# Side-chain swaps in a minibinder against a bacterial four-helix bundle protein

The target is a four-helix bundle protein from bacteria.

Target sequence: MIESKNDLRERTTEFALRIVRMYTQLPKTTAAQTLGKQVLRSGTSVGAQFRESQRAKSDADFINKLEGCLQEADETAYWLELLAKAGIVPVQRLEALRKETDEIIAILVTIATKVKKRVGKK

Starting binder sequence: MKYTLNDLFSEIFSDYTDEDGNFDFDAMKESGGLNVYATLYAAFVAGDISEDSSVEEIYETIKENYSDELTDDELELLESYKERLLERQ

Co-folded model of the target and the binder:
């Protein structure tokens, strides 16, 4: 088992916790709560789907789960962008979280590309 | 004590984490560390290495079977992580 020592598994968990923390600090206005709930769902789903990929029954199943992770991460990036551009959260407060989102996306894309290439050689 | 796949992952990430805990992703990407990490992960998913593989076995597997996925510099980088861990045994 590589759960606690898999940096990406730990990293997506910490990412989810940062999303949760950000959500609890949002204004209680309708716009902030509506957008906040979107980012809460998508942002916490990244790690959840990554954990599902670790239980994949085949390389194809793993790739599908990893692509699901990417979709959730892309969606999270979009909601964070909207929170900033709508002026609901100051840009400076979201800078680190948005950077982490982009880095997680880049890591997942790199892994998916390598796995697809390796599977194609089999 | 033998070092394995998770020790390699930790060693790679430690090179890009400063003393305050800040992670330098751009440095990891530009140095080839990201490609090394992703290649190790692909080998693990494919079953060519496992959690229990020694760092020596991992290096030889990557060198023999994944050399077309890495530049010469990236393979040297992986070797340097292996040697660093072996010096601690």
């Amino acid at each position: 088992m590589i759960e606690s020592k898999n940096d990406l598994r730990e990293r997506t968990t910490e990412f989810a916790l940062r999303i949760v923390r950000m959500y609890t600090q949002l204004p209680k206005t309708t716009a902030a709560q509506t957008l906040g709930k979107q980012v809460l769902r998508s942002g916490t789903s990244v790690g959840a789907q990554f954990r599902e990929s670790q239980r994949a029954k085949s390389d194809a199943d793993f790739i599908n789960k990893l692509e699901g992770c990417l979709q959730e991460a892309d969606e999270t990036a979009y909601w964070l962008e909207l929170l900033a551009k709508a002026g609901i959260v100051p840009v400076q407060r979201l800078e680190a979280l948005r950077k982490e989102t982009d880095e997680i996306i880049a890591i997942l894309v790199t892994i998916a590309t390598k796995v697809k290439k390796r599977v194609g050689k089999k | 004590m033998k070092y394995t796949l998770n020790d390699l992952f930790s060693e790679i990430f430690s090179d890009y984490t400063d003393e305050d805990g800040n992670f330098d992703f751009d440095a990891m990407k530009e140095s080839g560390g990201l490609n090394v990490y992703a290649t190790l992960y692909a080998a693990f998913v494919a079953g060519d290495i496992s959690e229990d593989s020694s760092v020596e076995e991992i290096y030889e597997t990557i060198k023999e079977n994944y050399s077309d996925e890495l530049t010469d510099d990236e393979l040297e980088l992986l070797e340097s992580y292996k040697e660093r861990l072996l010096e601690r045994q």

All structures here are computed, and every verdict on binding is a prediction drawn from them, not a measurement.

## E69D

Modelled with the target, the E69D variant seems to bind no differently from the start. Glu69, on binder helix 4, forms salt bridges with target Lys114 and Lys117. The shorter Asp69 pairs with Lys117 and Arg118 and keeps a backbone hydrogen bond to Lys114, so this basic patch apparently accepts either acid. The start remains the running best.

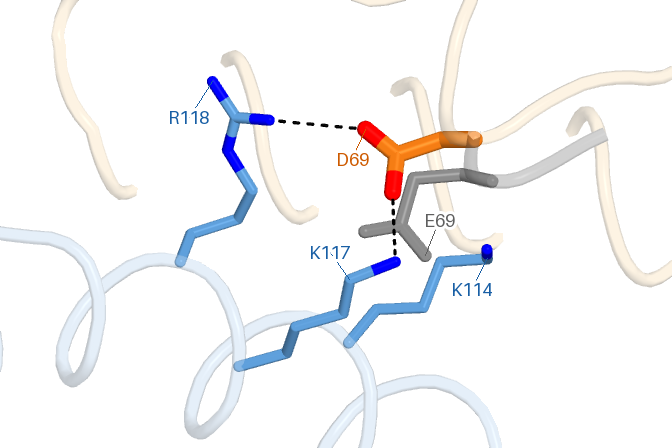
E69D with target Lys114, Lys117 and Arg118, the old side chain in gray, the new in orange and target residues in blue. Throughout, dashed lines are the polar contacts of just the one model drawn; a bond that most other predictions lack is treated as absent in the text.

## Y41L

The predicted effect of Y41L is much weaker binding. Tyr41, on binder helix 3, lies against target Phe50 and Ile111 and hydrogen-bonds to Gln54. The leucine variant has no reliable placement on the target, perhaps because it lacks the ring's reach and broad surface. Tyr41 stays.

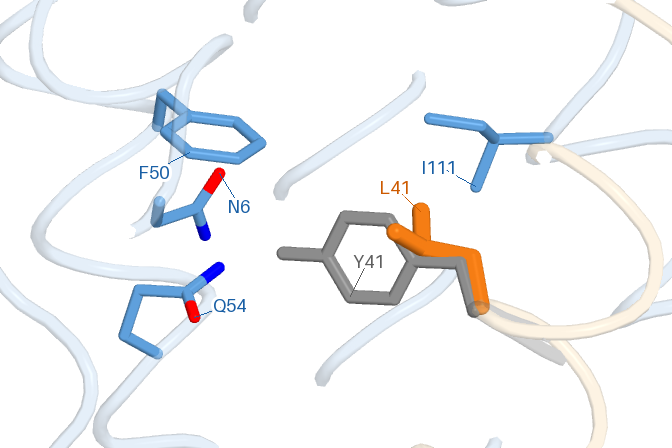
Y41L overlaid on the earlier pose, with target Phe50, Gln54 and Ile111.

## E69R

E69R is expected to weaken the complex greatly. It replaces the binder acid that pairs with target Lys114 and Lys117 with a positive charge. Repulsion is a plausible cause, though the pose is too uncertain to show new contacts. The swap is dropped.

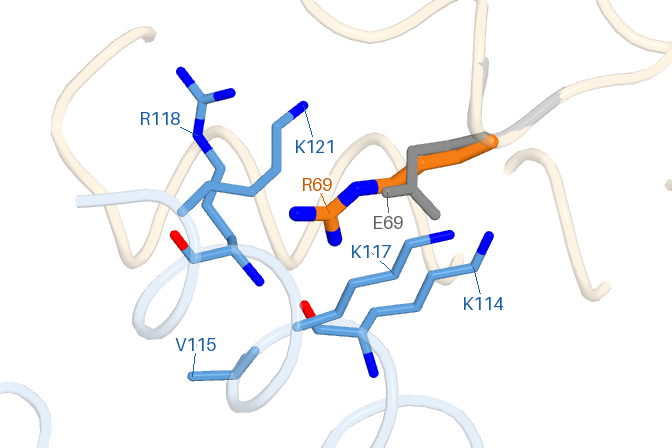
E69R overlaid on the earlier pose, with target Lys114, Lys117, Arg118 and Lys121.

## F23Y

With F23Y present, the binder's hold is predicted to stay about the same. Phe23, in a binder loop, rests on target Arg11, whereas Tyr23 rests on Glu103. Binder Ser10 gains a hydrogen bond to target Asn6, and binder Tyr37 settles against target Ile107. These contacts bring no clear benefit, and Phe23 stays.

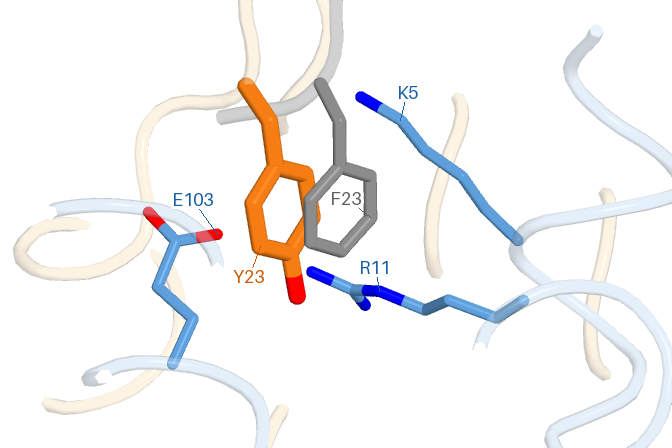
F23Y with target Lys5, Arg11 and Glu103.

## F13Q

In the modelled complex, the F13Q variant appears to bind as well as the running best. Phe13, on binder helix 1, touches target Asp7, while Gln13 leans on target Asn6 and hydrogen-bonds to its backbone. Binder Val45 gains contact with target Asp59, but binder Tyr41 loses its bond to target Gln54. The changes may cancel, and the swap is not kept.

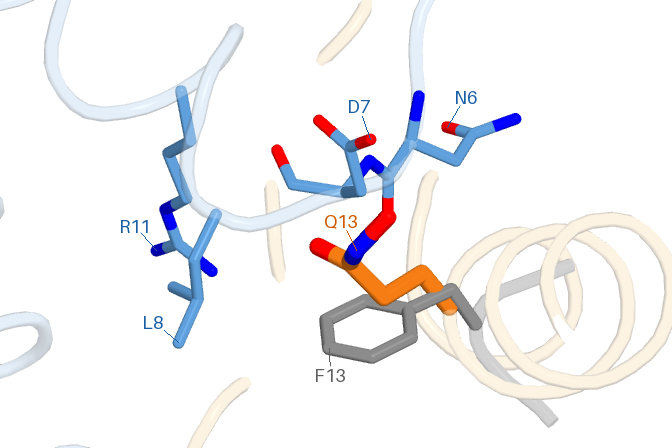
F13Q with target Asn6, Asp7, Leu8 and Arg11.

## A38H

The computed effect of A38H is that binding gets far weaker. Ala38, on binder helix 3, sits against target Thr110 and Ile111. A space that suits a methyl group probably cannot take an imidazole ring, and no dependable complex emerges. Ala38 stays.

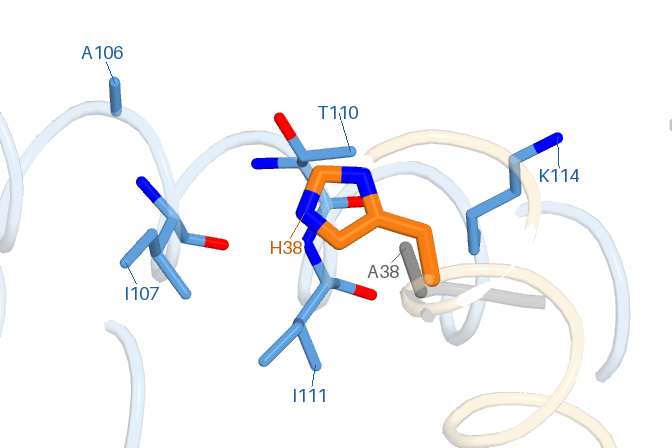
A38H overlaid on the earlier pose, with target Ile107, Thr110 and Ile111.

## Y37W

Y37W is expected to weaken the complex severely. Tyr37, on binder helix 3, only grazes target Leu8, Ile107 and Ile111, yet tryptophan leaves the binder's position uncertain. Such light contacts do not explain the loss, although the wider indole may crowd its surroundings. Tyr37 stays.

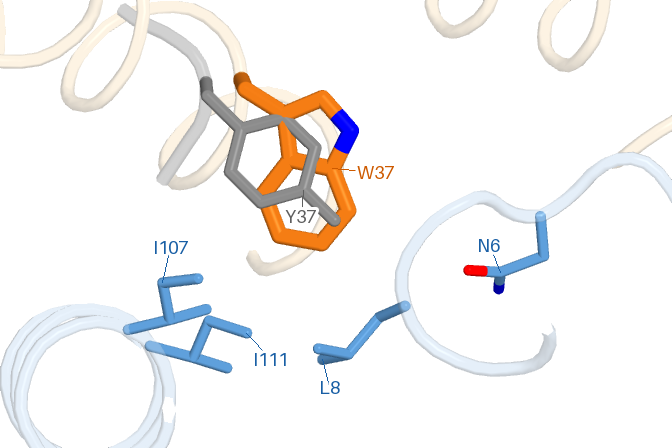
Y37W with target Leu8, Ile107 and Ile111.

## A38W

With A38W in place, the binder's hold is predicted to loosen sharply. Tryptophan replaces the binder methyl group facing target Thr110 and Ile111, and the variant finds no convincing fit. Together with the histidine result, this suggests that the helices approach too closely here for a ring. The start is still the running best.

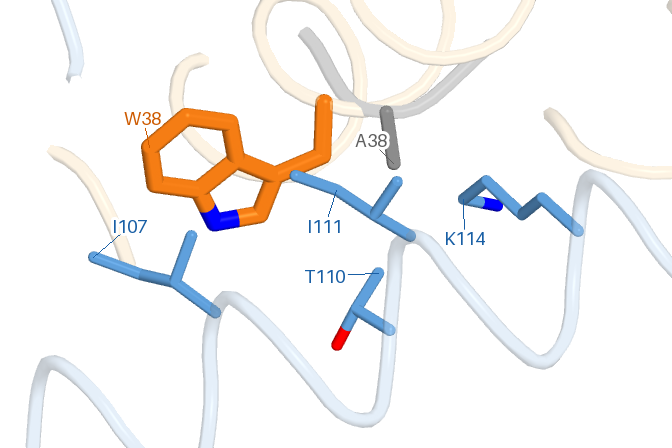
A38W with target Ile107, Thr110, Ile111 and Lys114.

## A42D

The A42D variant, modelled with the target, is seemingly a stronger binder. Ala42, on binder helix 3, touches target Lys114 and Val115. Asp42 keeps those contacts and reaches target Arg118 to form a salt bridge, the probable source of the gain.

Target Arg118 also trades partners, leaving binder Asp48 and Tyr66 and meeting Ala46. Elsewhere, binder Phe23 gains a backbone hydrogen bond to target Lys99, and binder Tyr37 contacts target Ile107. A42D becomes the running best and the basis for what follows.

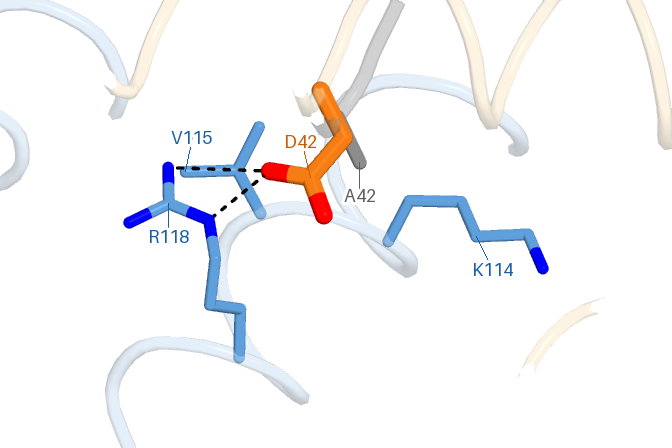
A42D with target Lys114, Val115 and Arg118.

## D68Y

The predicted effect of D68Y is that binding gets neither stronger nor weaker. Asp68, on binder helix 4, forms a salt bridge with target Lys121, while Tyr68 merely brushes Lys121 and Arg118. Binder Glu69 also loses its backbone bond to target Lys114. New contacts may compensate: binder Asn6 hydrogen-bonds to target Arg9, and binder Phe13 and Tyr37 meet target Leu8. Asp68 stays.

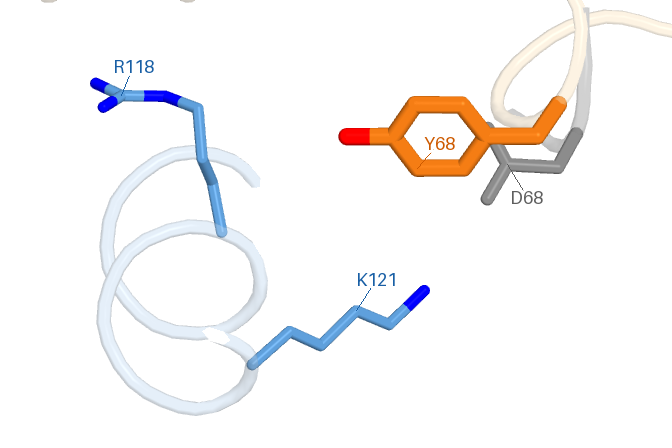
D68Y with target Arg118 and Lys121.

## T39Y

T39Y is expected to weaken the complex. Thr39, on binder helix 3, hydrogen-bonds to target Lys114, whereas Tyr39 only leans on it. Binder Val45 leaves target Val115, binder Asp68 loses its bridge to target Lys121, and binder Glu69 loses its backbone bond to Lys114. The bulky ring may shift the neighbouring interface, and the swap is dropped.

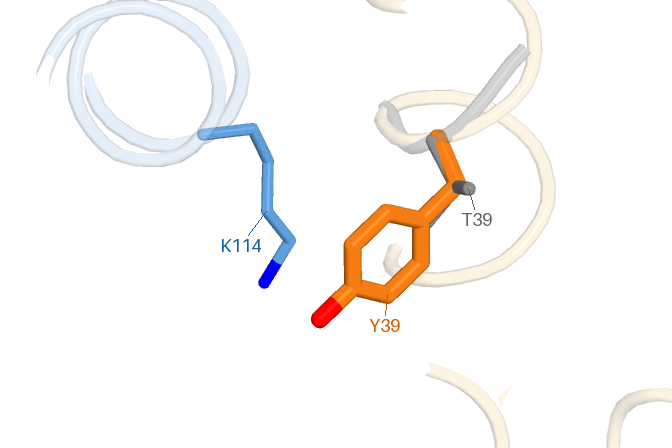
T39Y with target Lys114.

## E69W

With E69W present, the binder's hold is predicted to loosen. In the running best, binder Glu69 forms salt bridges with target Lys114, Lys117 and Lys121. Trp69 keeps the backbone bond to Lys114 and lies against Lys117 and Arg118, but this packing seems a poor substitute for charge pairing. Binder Phe23 also leaves target Arg11, and binder Asp68 loses its bridge to Lys121. Glu69 stays.

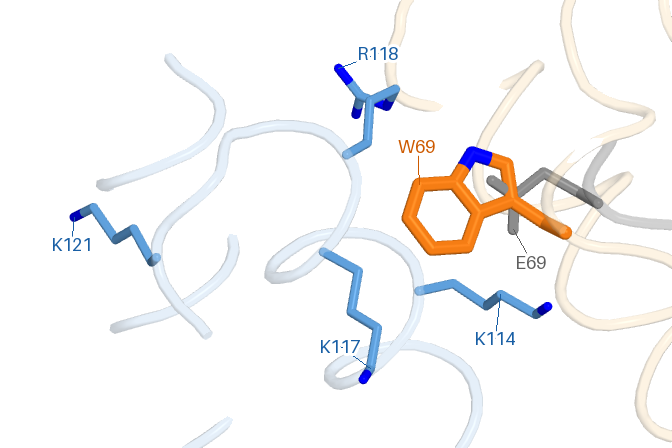
E69W with target Lys114, Lys117, Arg118 and Lys121.

## A46I

As modelled, the A46I variant seems a far weaker binder. Both alanine and isoleucine at this site on binder helix 3 touch target Arg118. The losses lie along the helix, where binder Leu34, Ala38 and Val45 part from target Ile107, Ile111 and Val115, respectively. The branched side chain may wedge the helices apart. Ala46 stays.

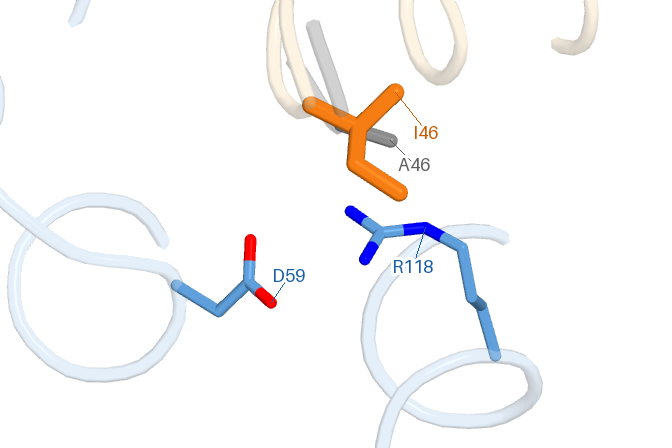
A46I with target Asp59 and Arg118.

## E69R on the A42D background

The computed effect of E69R is again much weaker binding. It removes the binder acid that pairs with target Lys114, Lys117 and Lys121, and no trustworthy pose results. Binder Asp42 apparently cannot offset a positive charge facing this patch. A42D alone remains the running best.

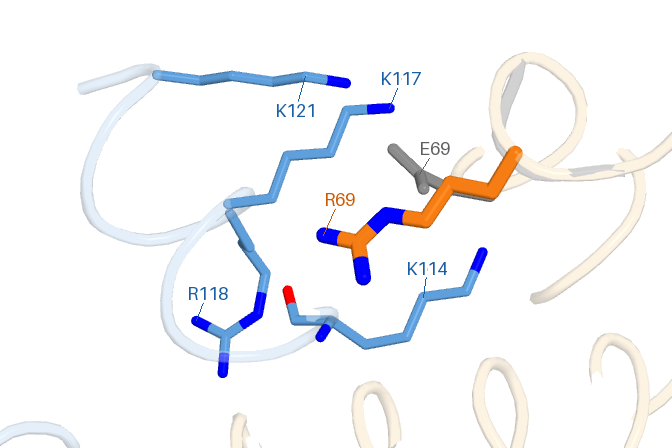
E69R overlaid on the earlier design's pose, with target Lys114, Lys117, Arg118 and Lys121.

## T39Q

T39Q is expected to leave the strength of the complex about unchanged. Binder Gln39 preserves threonine's hydrogen bond to target Lys114 and adds packing against it, which may be why it fares better than tyrosine. Binder Phe9 gains contact with target Asp7, while binder Glu69 loses its salt bridge to Lys114. Thr39 stays.

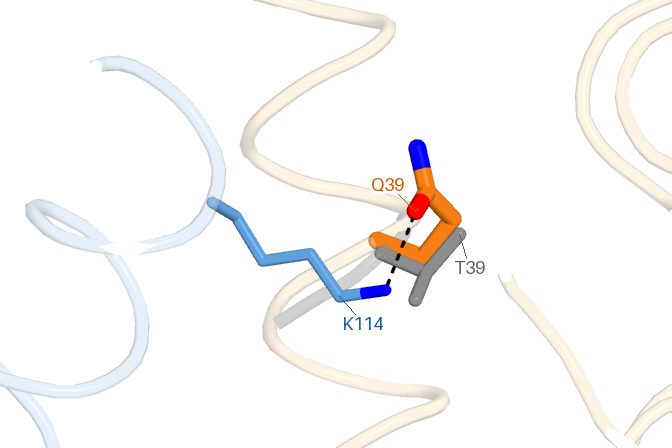
T39Q with target Lys114.

## N35F

Provided N35F is present, the binder's hold is predicted to tighten greatly. Asn35, on binder helix 3, hydrogen-bonds to target Lys114. Phe35 instead lies across target Thr110 and Lys114. Covering the threonine methyl and the lysine's hydrocarbon stem may be worth more than a hydrogen bond that competes with water.

The gain comes even though binder Phe23 loses its backbone bond to target Lys99, and binder Tyr37 and Tyr41 part from target Ile107 and Phe50, respectively. N35F joins A42D in the running best.

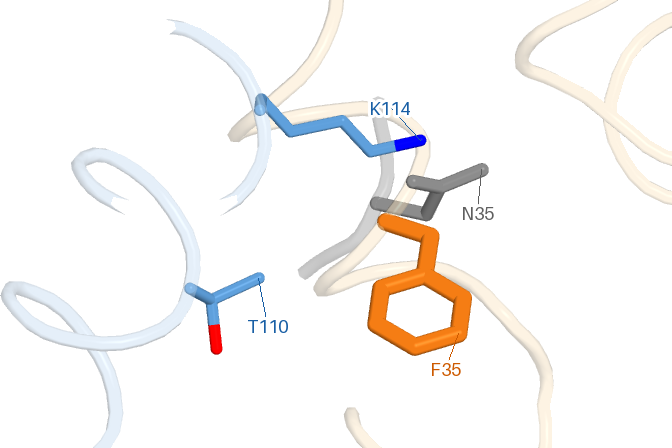
N35F with target Thr110 and Lys114.

## F9E

The F9E variant, modelled with the target, appears to bind far more weakly. Phe9, on binder helix 1, rests on target Asn6. Glu9 forms a salt bridge with target Arg9 but also comes close to the negative Asp7.

Binder Ser10 loses its hydrogen bond to target Asn6, while binder Thr17 gains one. Binder Phe13 moves from target Lys5 to Asp7 and adds a backbone bond to Asn6. Repulsion and lost aromatic packing probably outweigh the new contacts, and Phe9 stays.

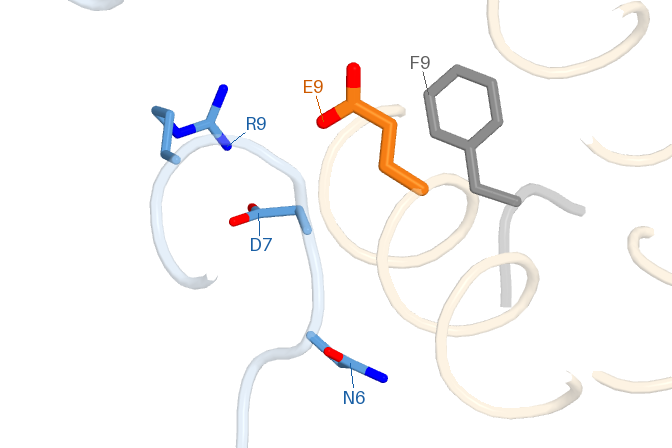
F9E with target Asn6, Asp7 and Arg9.

## N35F+A42D

The best design overall is N35F+A42D, which is predicted to bind far more strongly than the start.

Final binder sequence: MKYTLNDLFSEIFSDYTDEDGNFDFDAMKESGGLFVYATLYDAFVAGDISEDSSVEEIYETIKENYSDELTDDELELLESYKERLLERQ

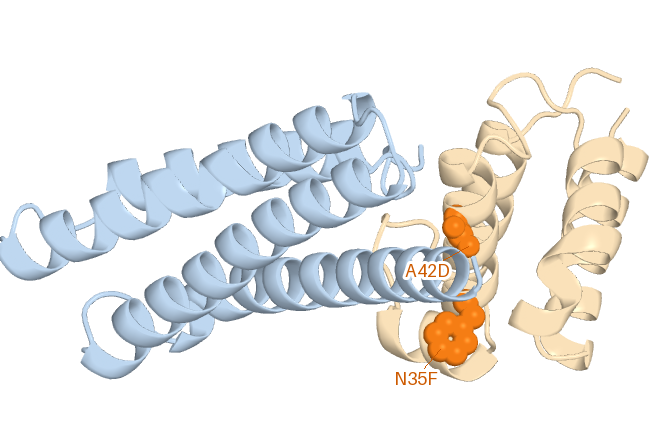
The whole N35F+A42D complex, with the target in pale blue, the binder in pale orange and the swapped side chains as orange spheres.

## What this target wants from a binder

The predictions favor binder helix 3 lying close along the target helix from Ile107 to Arg118. On the binder, Phe25 from helix 2, Leu34 and Phe35 supply hydrophobic cover. Binder Tyr41 reaches target Gln54 and Ile111, and binder Val45 meets target Phe62. Binder positions 38 and 46 do best as alanine, and position 39 suits a hydrogen-bonding threonine or glutamine.

The target's basic patch of Lys114, Lys117, Arg118 and Lys121 favors acids at binder positions 42 and 69, while the acid at 68 appears replaceable. Near the target's N-terminal loop, binder position 9 prefers phenylalanine to glutamate, while 13 tolerates glutamine and 23 tolerates tyrosine.

The binder swaps that the predictions disfavor are rings at 38, isoleucine at 46, tryptophan at 37, tyrosine at 39, leucine at 41, an acid at 9, and tryptophan or especially arginine at 69.